Researcher: The target is a type III secretion system chaperone from Hydrogenophaga, and the starting design is an 86-residue minibinder.

Target sequence: MPLLTPDDVDTALDQATQAVPELGMVTRLDSSAWVLALASGHELLAEWADEPPRLVLTAPLGQPEPEHELAASRAALLHNAQWPEHGPLRVGRDDEGEWLLMTDLPASALQGPELPDQLLRFGAEQALWTLALQRIGQAASPGAAANPSAAPPMGPASALRA

Starting design: SEEEKIEELTDLFLSYPDDKEELIEILKRAEKSKDPEEKARWYKALKRFVWIFLVVNGFDSLVPDKLEKILKLIIKKVKKEKKEKE

Co-folded model of the target and the binder:
Amino acid sequence: MPLLTPDDVDTALDQATQAVPELGMVTRLDSSAWVLALASGHELLAEWADEPPRLVLTAPLGQPEPEHELAASRAALLHNAQWPEHGPLRVGRDDEGEWLLMTDLPASALQGPELPDQLLRFGAEQALWTLALQRIGQAASPGAAANPSAAPPMGPASALRA
Amino acid sequence: SEEEKIEELTDLFLSYPDDKEELIEILKRAEKSKDPEEKARWYKALKRFVWIFLVVNGFDSLVPDKLEKILKLIIKKVKKEKKEKE
């Protein structure tokens, strides 16, 4: 069984973004961390981890309005409790209160043909959660949301701020 | 009626242009997928999107019985719009 190094991960990520334009651009932050700037405009962080060897993906989701934090937290807890259905996909908050989507990919994913689709699906989940957090309370006032065409207002999570 | 509420929620969901565009993109990826497991994973992401929308807006009571109906109706409406634009 070949052992993956951070350089192998860098090569796999670069090849995935070359093969699938929607993955946008990969930038290496340090020996074991990368930012993917998706064509959608979303950014996500990839980190190579040990024990077990895996690619950790972290994506910022933006902020719900303060009055909706309870509803958002409830939805996140309900989602996470369905872990047999969602696997490692989970919603949380960092120590600075930023809303995050997180998952990991086993080392085998980096060696297989499915890596581009796995990255794309995580980016899609990031986009979906970002939109959902912006929609809290909007169903009670549907007219107010009739023209929301702007991109999500929040920037990247704390890891991307680094 | 219950069927009228399902229709209203479907139309509300599809009234948000950004959400509709993302849903269309996920549907395209699911339909392009040659691998049945990959196709299922894309449809699962779509189902999760509808689930999140219902839960964050307090429509939890509809999830056990109506999520699949709402999802099917959303897909039907999106596919009908695509066909009419062609």

How does the binder sit?

Modeller: All structures and binding outcomes here are computed predictions, with nothing measured experimentally. The binder's third helix lies across target helices, with W42, F49, W51 and I52 against largely hydrophobic surface. Binder K44, R48 and D60 form salt bridges with target E85, E125 and R74, while its second helix runs past target L131 and R135.

Researcher: The first trial is L12F. Binder L12, in the first helix, rests against target A139 and P142. What happens?

Modeller: It ranks lower. Phenylalanine keeps A139 but loses P142, so the rigid ring may fit this loop less well. The start remains the parent sequence, the best so far, on which each trial builds.

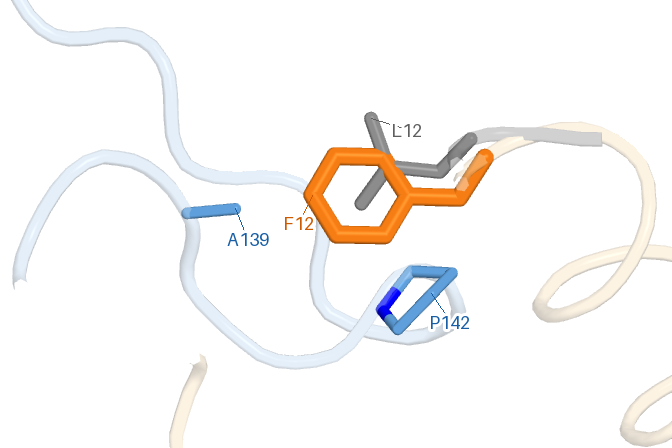
L12F beside target A139 and P142, with the old side chain gray, the new one orange and target residues blue. Here and below, any dashes link polar atoms that lie close in one sampled model; a bond that most other predictions lack is treated as absent in the text.

Researcher: What about D18L, E38K and W51S? Binder D18 grazes target L131 and R135, E38 sits against the like-charged D117, and W51 covers L78 and H79.

Modeller: Computed binding goes down sharply, and no reliable pose emerges. Losing the tryptophan's broad surface or the acid near R135 could be responsible, but the edits cannot be separated.

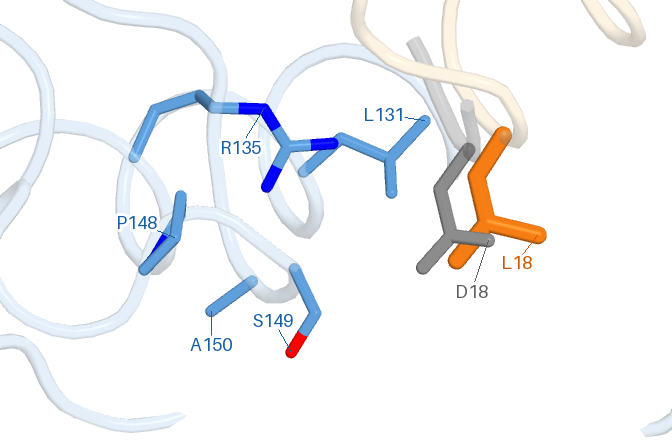
D18L with target L131, R135 and P148 to A150.

Researcher: Next come D18S, A45R and N57E. Besides D18, these replace binder A45, just brushing target E125 and L128, and N57, which hydrogen-bonds to the backbone of G137 and A139.

Modeller: This ranks far lower, again without a dependable pose. Arginine may crowd the interface, and glutamate cannot donate hydrogen bonds as asparagine does, though neither is tested alone.

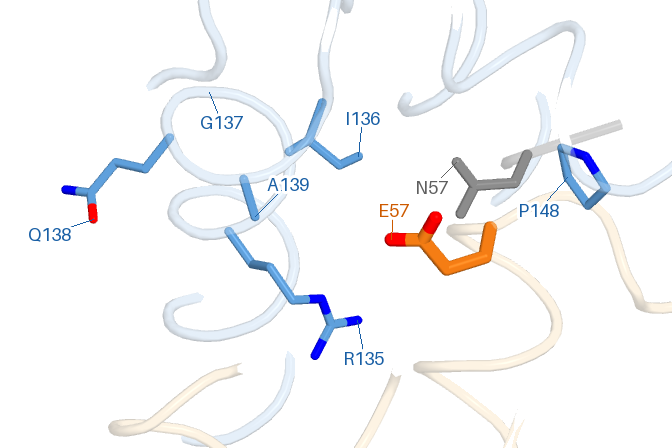
N57E with target R135 to A139 and P148.

Researcher: And D18E, E38L and I52L? Binder D18 is near target R135, E38 faces D117, and I52 lies on W129 and A132.

Modeller: The trio is predicted to bind better and becomes the parent sequence. The longer E18 reaches a salt bridge with target R135, L38 contacts E114 and D117 without charge repulsion, and L52 adds L128. Any of these could contribute.

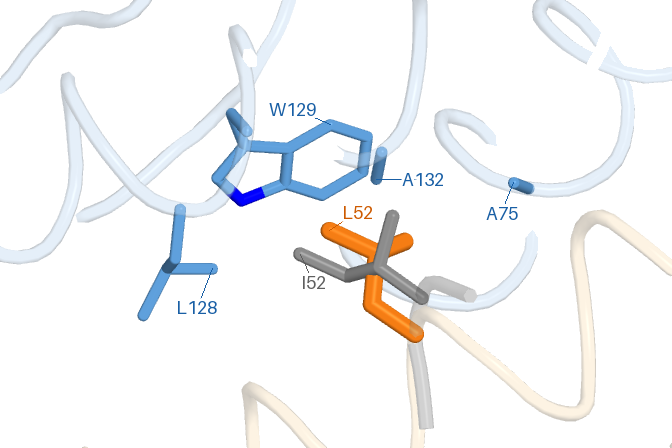
I52L with target A75, L128, W129 and A132.

Researcher: Now L38Y, D60Q and S61V. Binder L38 touches target E114 and D117, D60 pairs with R74, and S61 has no lasting contact.

Modeller: Computed binding goes down. Y38 keeps only D117, Q60 merely skims R74 and L78, and V61 stays clear of the target. The lost salt bridge at position 60 is one plausible cost.

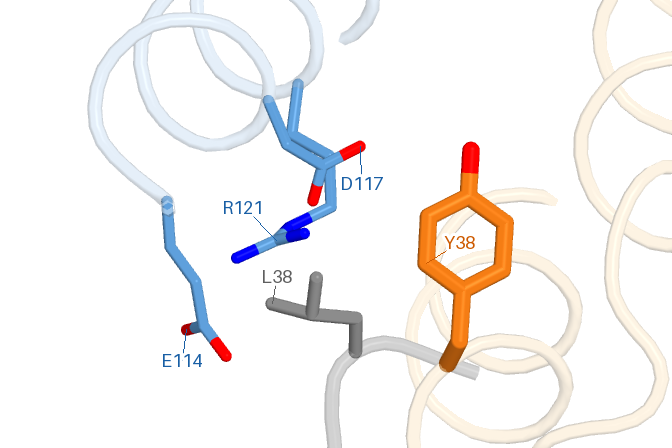
L38Y with target E114, D117 and R121.

Researcher: What does F53W do? Binder F53, in the third helix, has no consistent target contact.

Modeller: It ranks lower. Tryptophan reaches target A139, but binder L52 loses L128. The larger ring may disturb neighbouring packing.

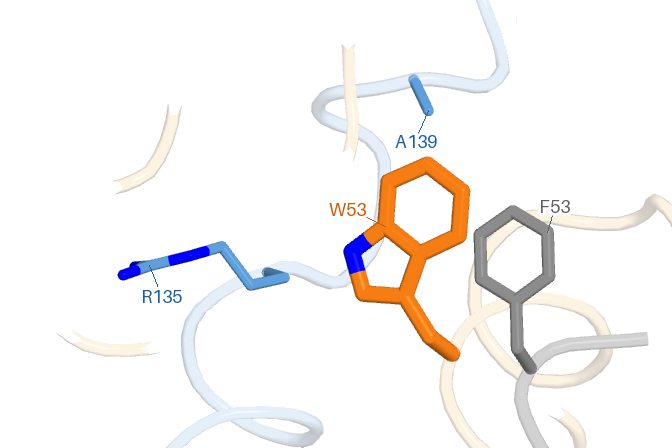
F53W with target R135 and A139.

Researcher: How about R41F? Binder R41 forms a salt bridge with target E114 and lies against R121, despite their shared charge.

Modeller: It is predicted to bind worse. Phenylalanine still meets R121, but the salt bridge goes, as does binder L38's contact with E114. Pairing with an acid seems to outweigh the nearby repulsion.

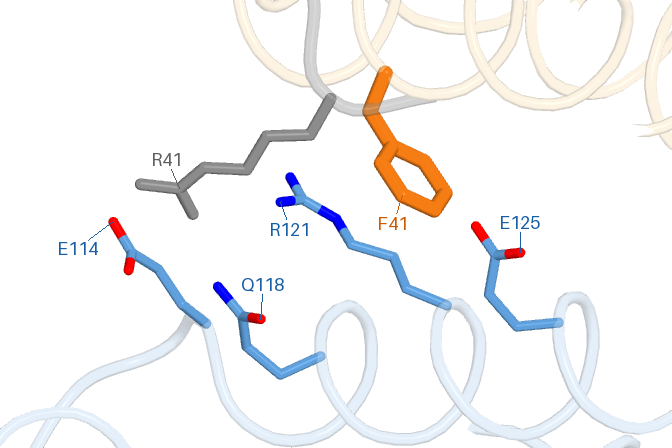
R41F with target E114, Q118, R121 and E125.

Researcher: Then L9A, A45G and F59D. Binder L9 and F59 make no regular target contact, and A45 only brushes E125 and L128.

Modeller: Computed binding goes down steeply. None of the new residues holds the target, the pose moves, and binder W42 and R48 lose some packing. Removing hydrophobic side chains and putting glycine mid-helix might loosen the binder's fold.

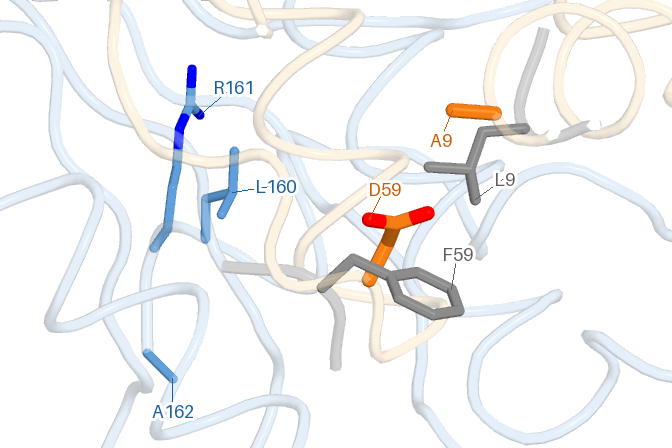
F59D and L9A with target L160, R161 and A162.

Researcher: What about E18L alone? Binder E18 has the salt bridge to target R135.

Modeller: It ranks far lower, with no trustworthy pose. This isolates position 18 and suggests that its negative charge helps place the binder, consistent with the earlier leucine and serine variants.

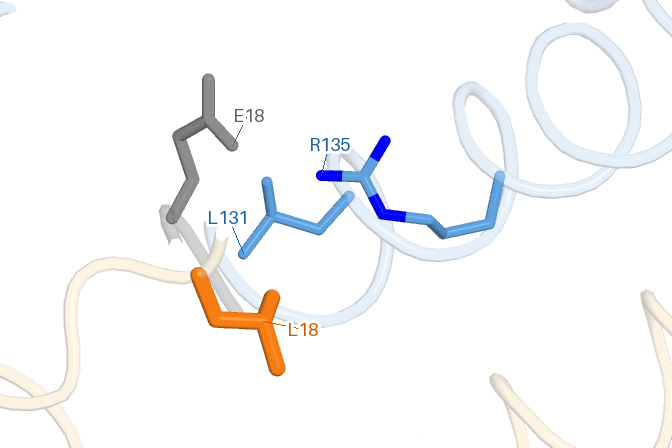
E18L, laid onto the earlier design's pose, with target L131 and R135.

Researcher: Next are E18N, I26S and R48H. Binder E18 pairs with target R135, I26 touches A124, and R48 contacts H86 and L89 while pairing with E125.

Modeller: The variant is predicted to bind much worse. N18 rests on L131, S26 hardly reaches A124, and H48 retains only H86. The salt bridges to R135 and E125 made by the old residues disappear, which probably contributes.

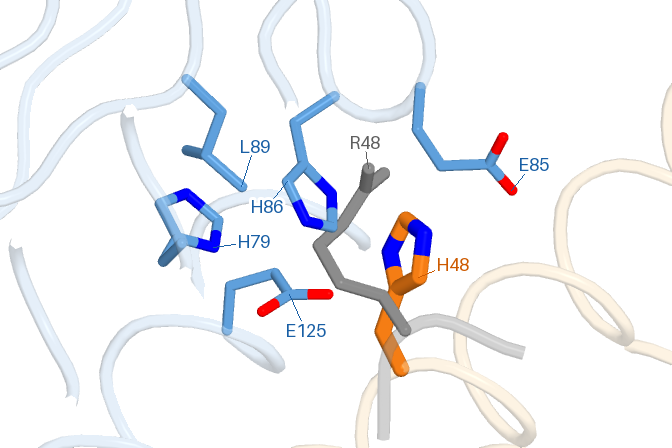
R48H with target H79, E85, H86, L89 and E125.

Researcher: And Y16H, V55Y and V56I? Binder Y16, in a loop, lies against target R135 and Q138. V55 touches A75, and V56 touches A132 and I136.

Modeller: Computed binding goes down a long way. H16 hydrogen-bonds to R135, Y55 adds L78 and I56 adds A75, yet binder D60 loses its salt bridge with R74. Extra bulk at this end of the third helix may push neighbours out of place.

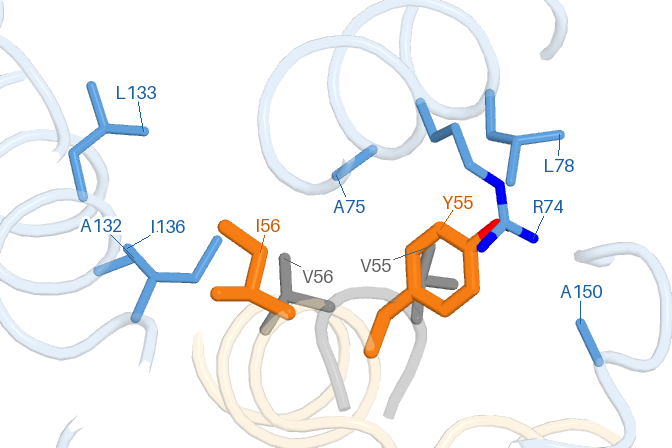
V56I and V55Y with target residues including R74, A75, L78, A132 and I136.

Researcher: Now E18I, V56I and S61T. Binder E18 pairs with target R135, V56 sits on A132 and I136, and S61 is not engaged.

Modeller: This ranks far lower. I56 again adds A75, and T61 stays unengaged. I18 lies against L131 and R135, but neither it nor binder D19 now forms a salt bridge there, a likely cost.

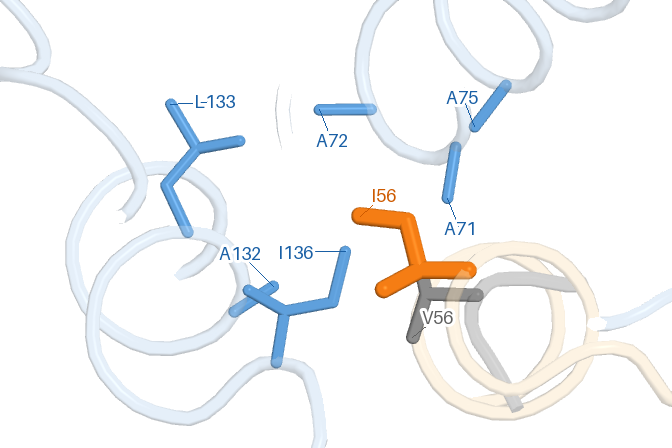
V56I with target A71, A72, A75, A132, L133 and I136.

Researcher: What does V56G do, removing the side chain that meets target A132 and I136?

Modeller: Computed binding goes up, and this becomes the parent sequence. Glycine only skims A71, A75 and I136, while binder N57 regains a hydrogen bond to the G137 backbone and E18 contacts L131. Less bulk may let the helix end settle, which also fits both isoleucine trials.

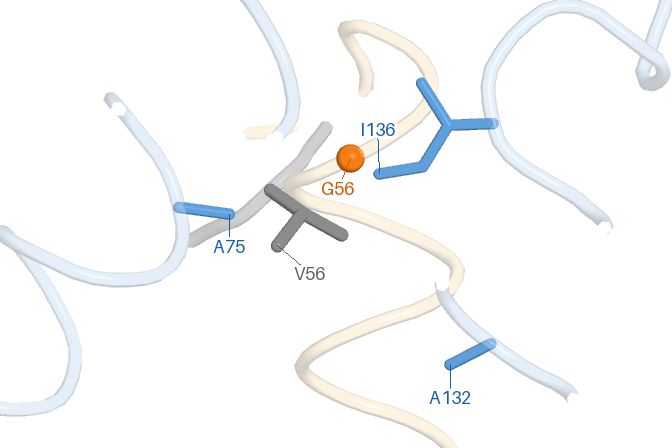
V56G with target A75, A132 and I136.

Researcher: How about I26W, K44H and F59H? Binder I26 and F59 now just graze target A124 and A139, respectively. K44 forms a salt bridge and a backbone hydrogen bond with E85.

Modeller: They are predicted to bind much worse. W26 contacts L120 and A124, and H59 touches A140 and hydrogen-bonds to the A139 backbone. H44, however, lets go of E85, perhaps because it is shorter and mostly neutral, and that may outweigh the gains.

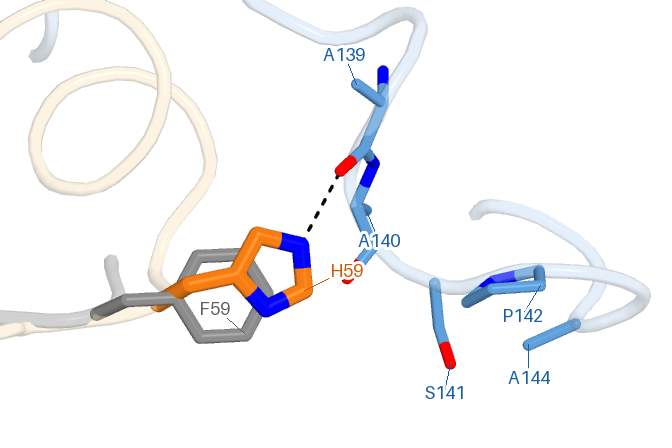
F59H with target A139, A140, S141, P142 and A144.

Researcher: Then R29V, F59V and D60T. Binder R29 pairs with the target's E22, F59 grazes A139, and D60 pairs with R74.

Modeller: The design ranks far lower. None of the replacements keeps a stable target contact, and the binder shifts. The lost salt bridges may have been steadying its orientation.

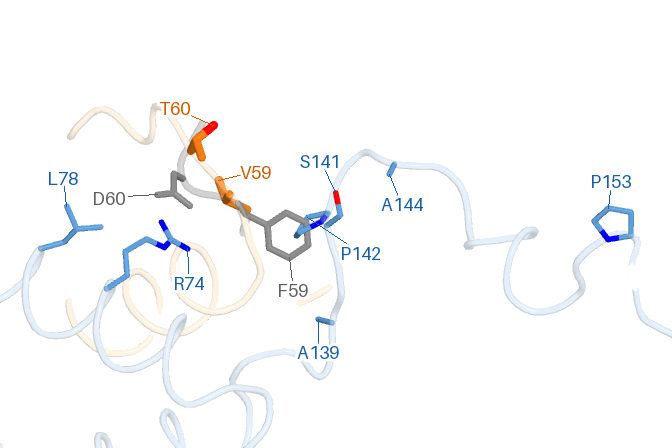
F59V and D60T with target residues including R74, L78, A139 and P142.

Researcher: And L38K, A45L and R48K? Binder L38 touches target E114 and D117, A45 brushes E125 and L128, and R48 contacts H86 and L89 and pairs with E125.

Modeller: Computed binding goes up, and all three are kept. K38 forms a salt bridge with E114, and L45 fills the space against A124, E125 and L128. K48 keeps the E125 salt bridge and hydrogen-bonds to H79 and H86. Better charge matching and packing probably share the credit, so lysine at 38 need not explain the second trial's result.

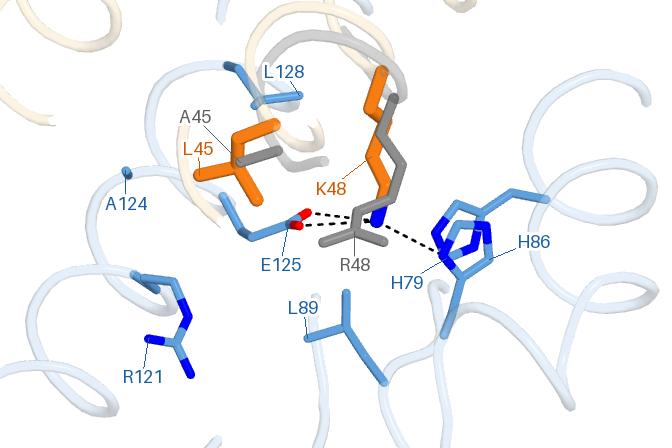
R48K and A45L with target residues including H79, H86, A124, E125 and L128.

Researcher: Which design is best overall?

Modeller: That last one, which ranks far higher than the start and has a confidently predicted interface. It carries D18E, E38K, A45L, R48K, I52L and V56G.

Final design: SEEEKIEELTDLFLSYPEDKEELIEILKRAEKSKDPEKKARWYKLLKKFVWLFLVGNGFDSLVPDKLEKILKLIIKKVKKEKKEKE

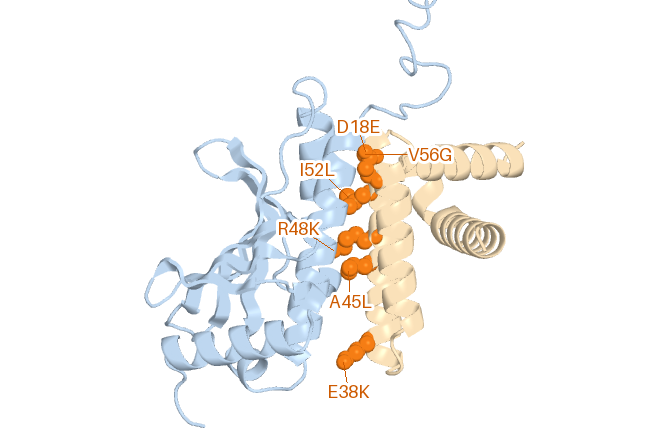
The final complex, with the target pale blue, the binder pale orange and side chains that differ from the start as orange spheres.

Researcher: What does this target want from a binder?

Modeller: The predictions favor a hydrophobic helix face, with binder W42, L45, F49 and L52 covering target L120 to A132, and W51 on L78 and H79. Around it, they favor positive side chains at binder 38, 41, 44 and 48, facing target E114, D117, E85 and E125, and an acid at 60 for R74.

They also favor acids at binder 18 and 19 near target R135, although D19 makes that salt bridge in the final pose. A minimal residue suits 56, beside N57 and its hydrogen bonds to the target's loop backbone.

Single edits argue against leucine at 18, phenylalanine at 12 or 41, and tryptophan at 53. Grouped edits suggest, less firmly, avoiding extra bulk at 55 and 56, replacing F59, or giving up the charges at 44, 48 and 60.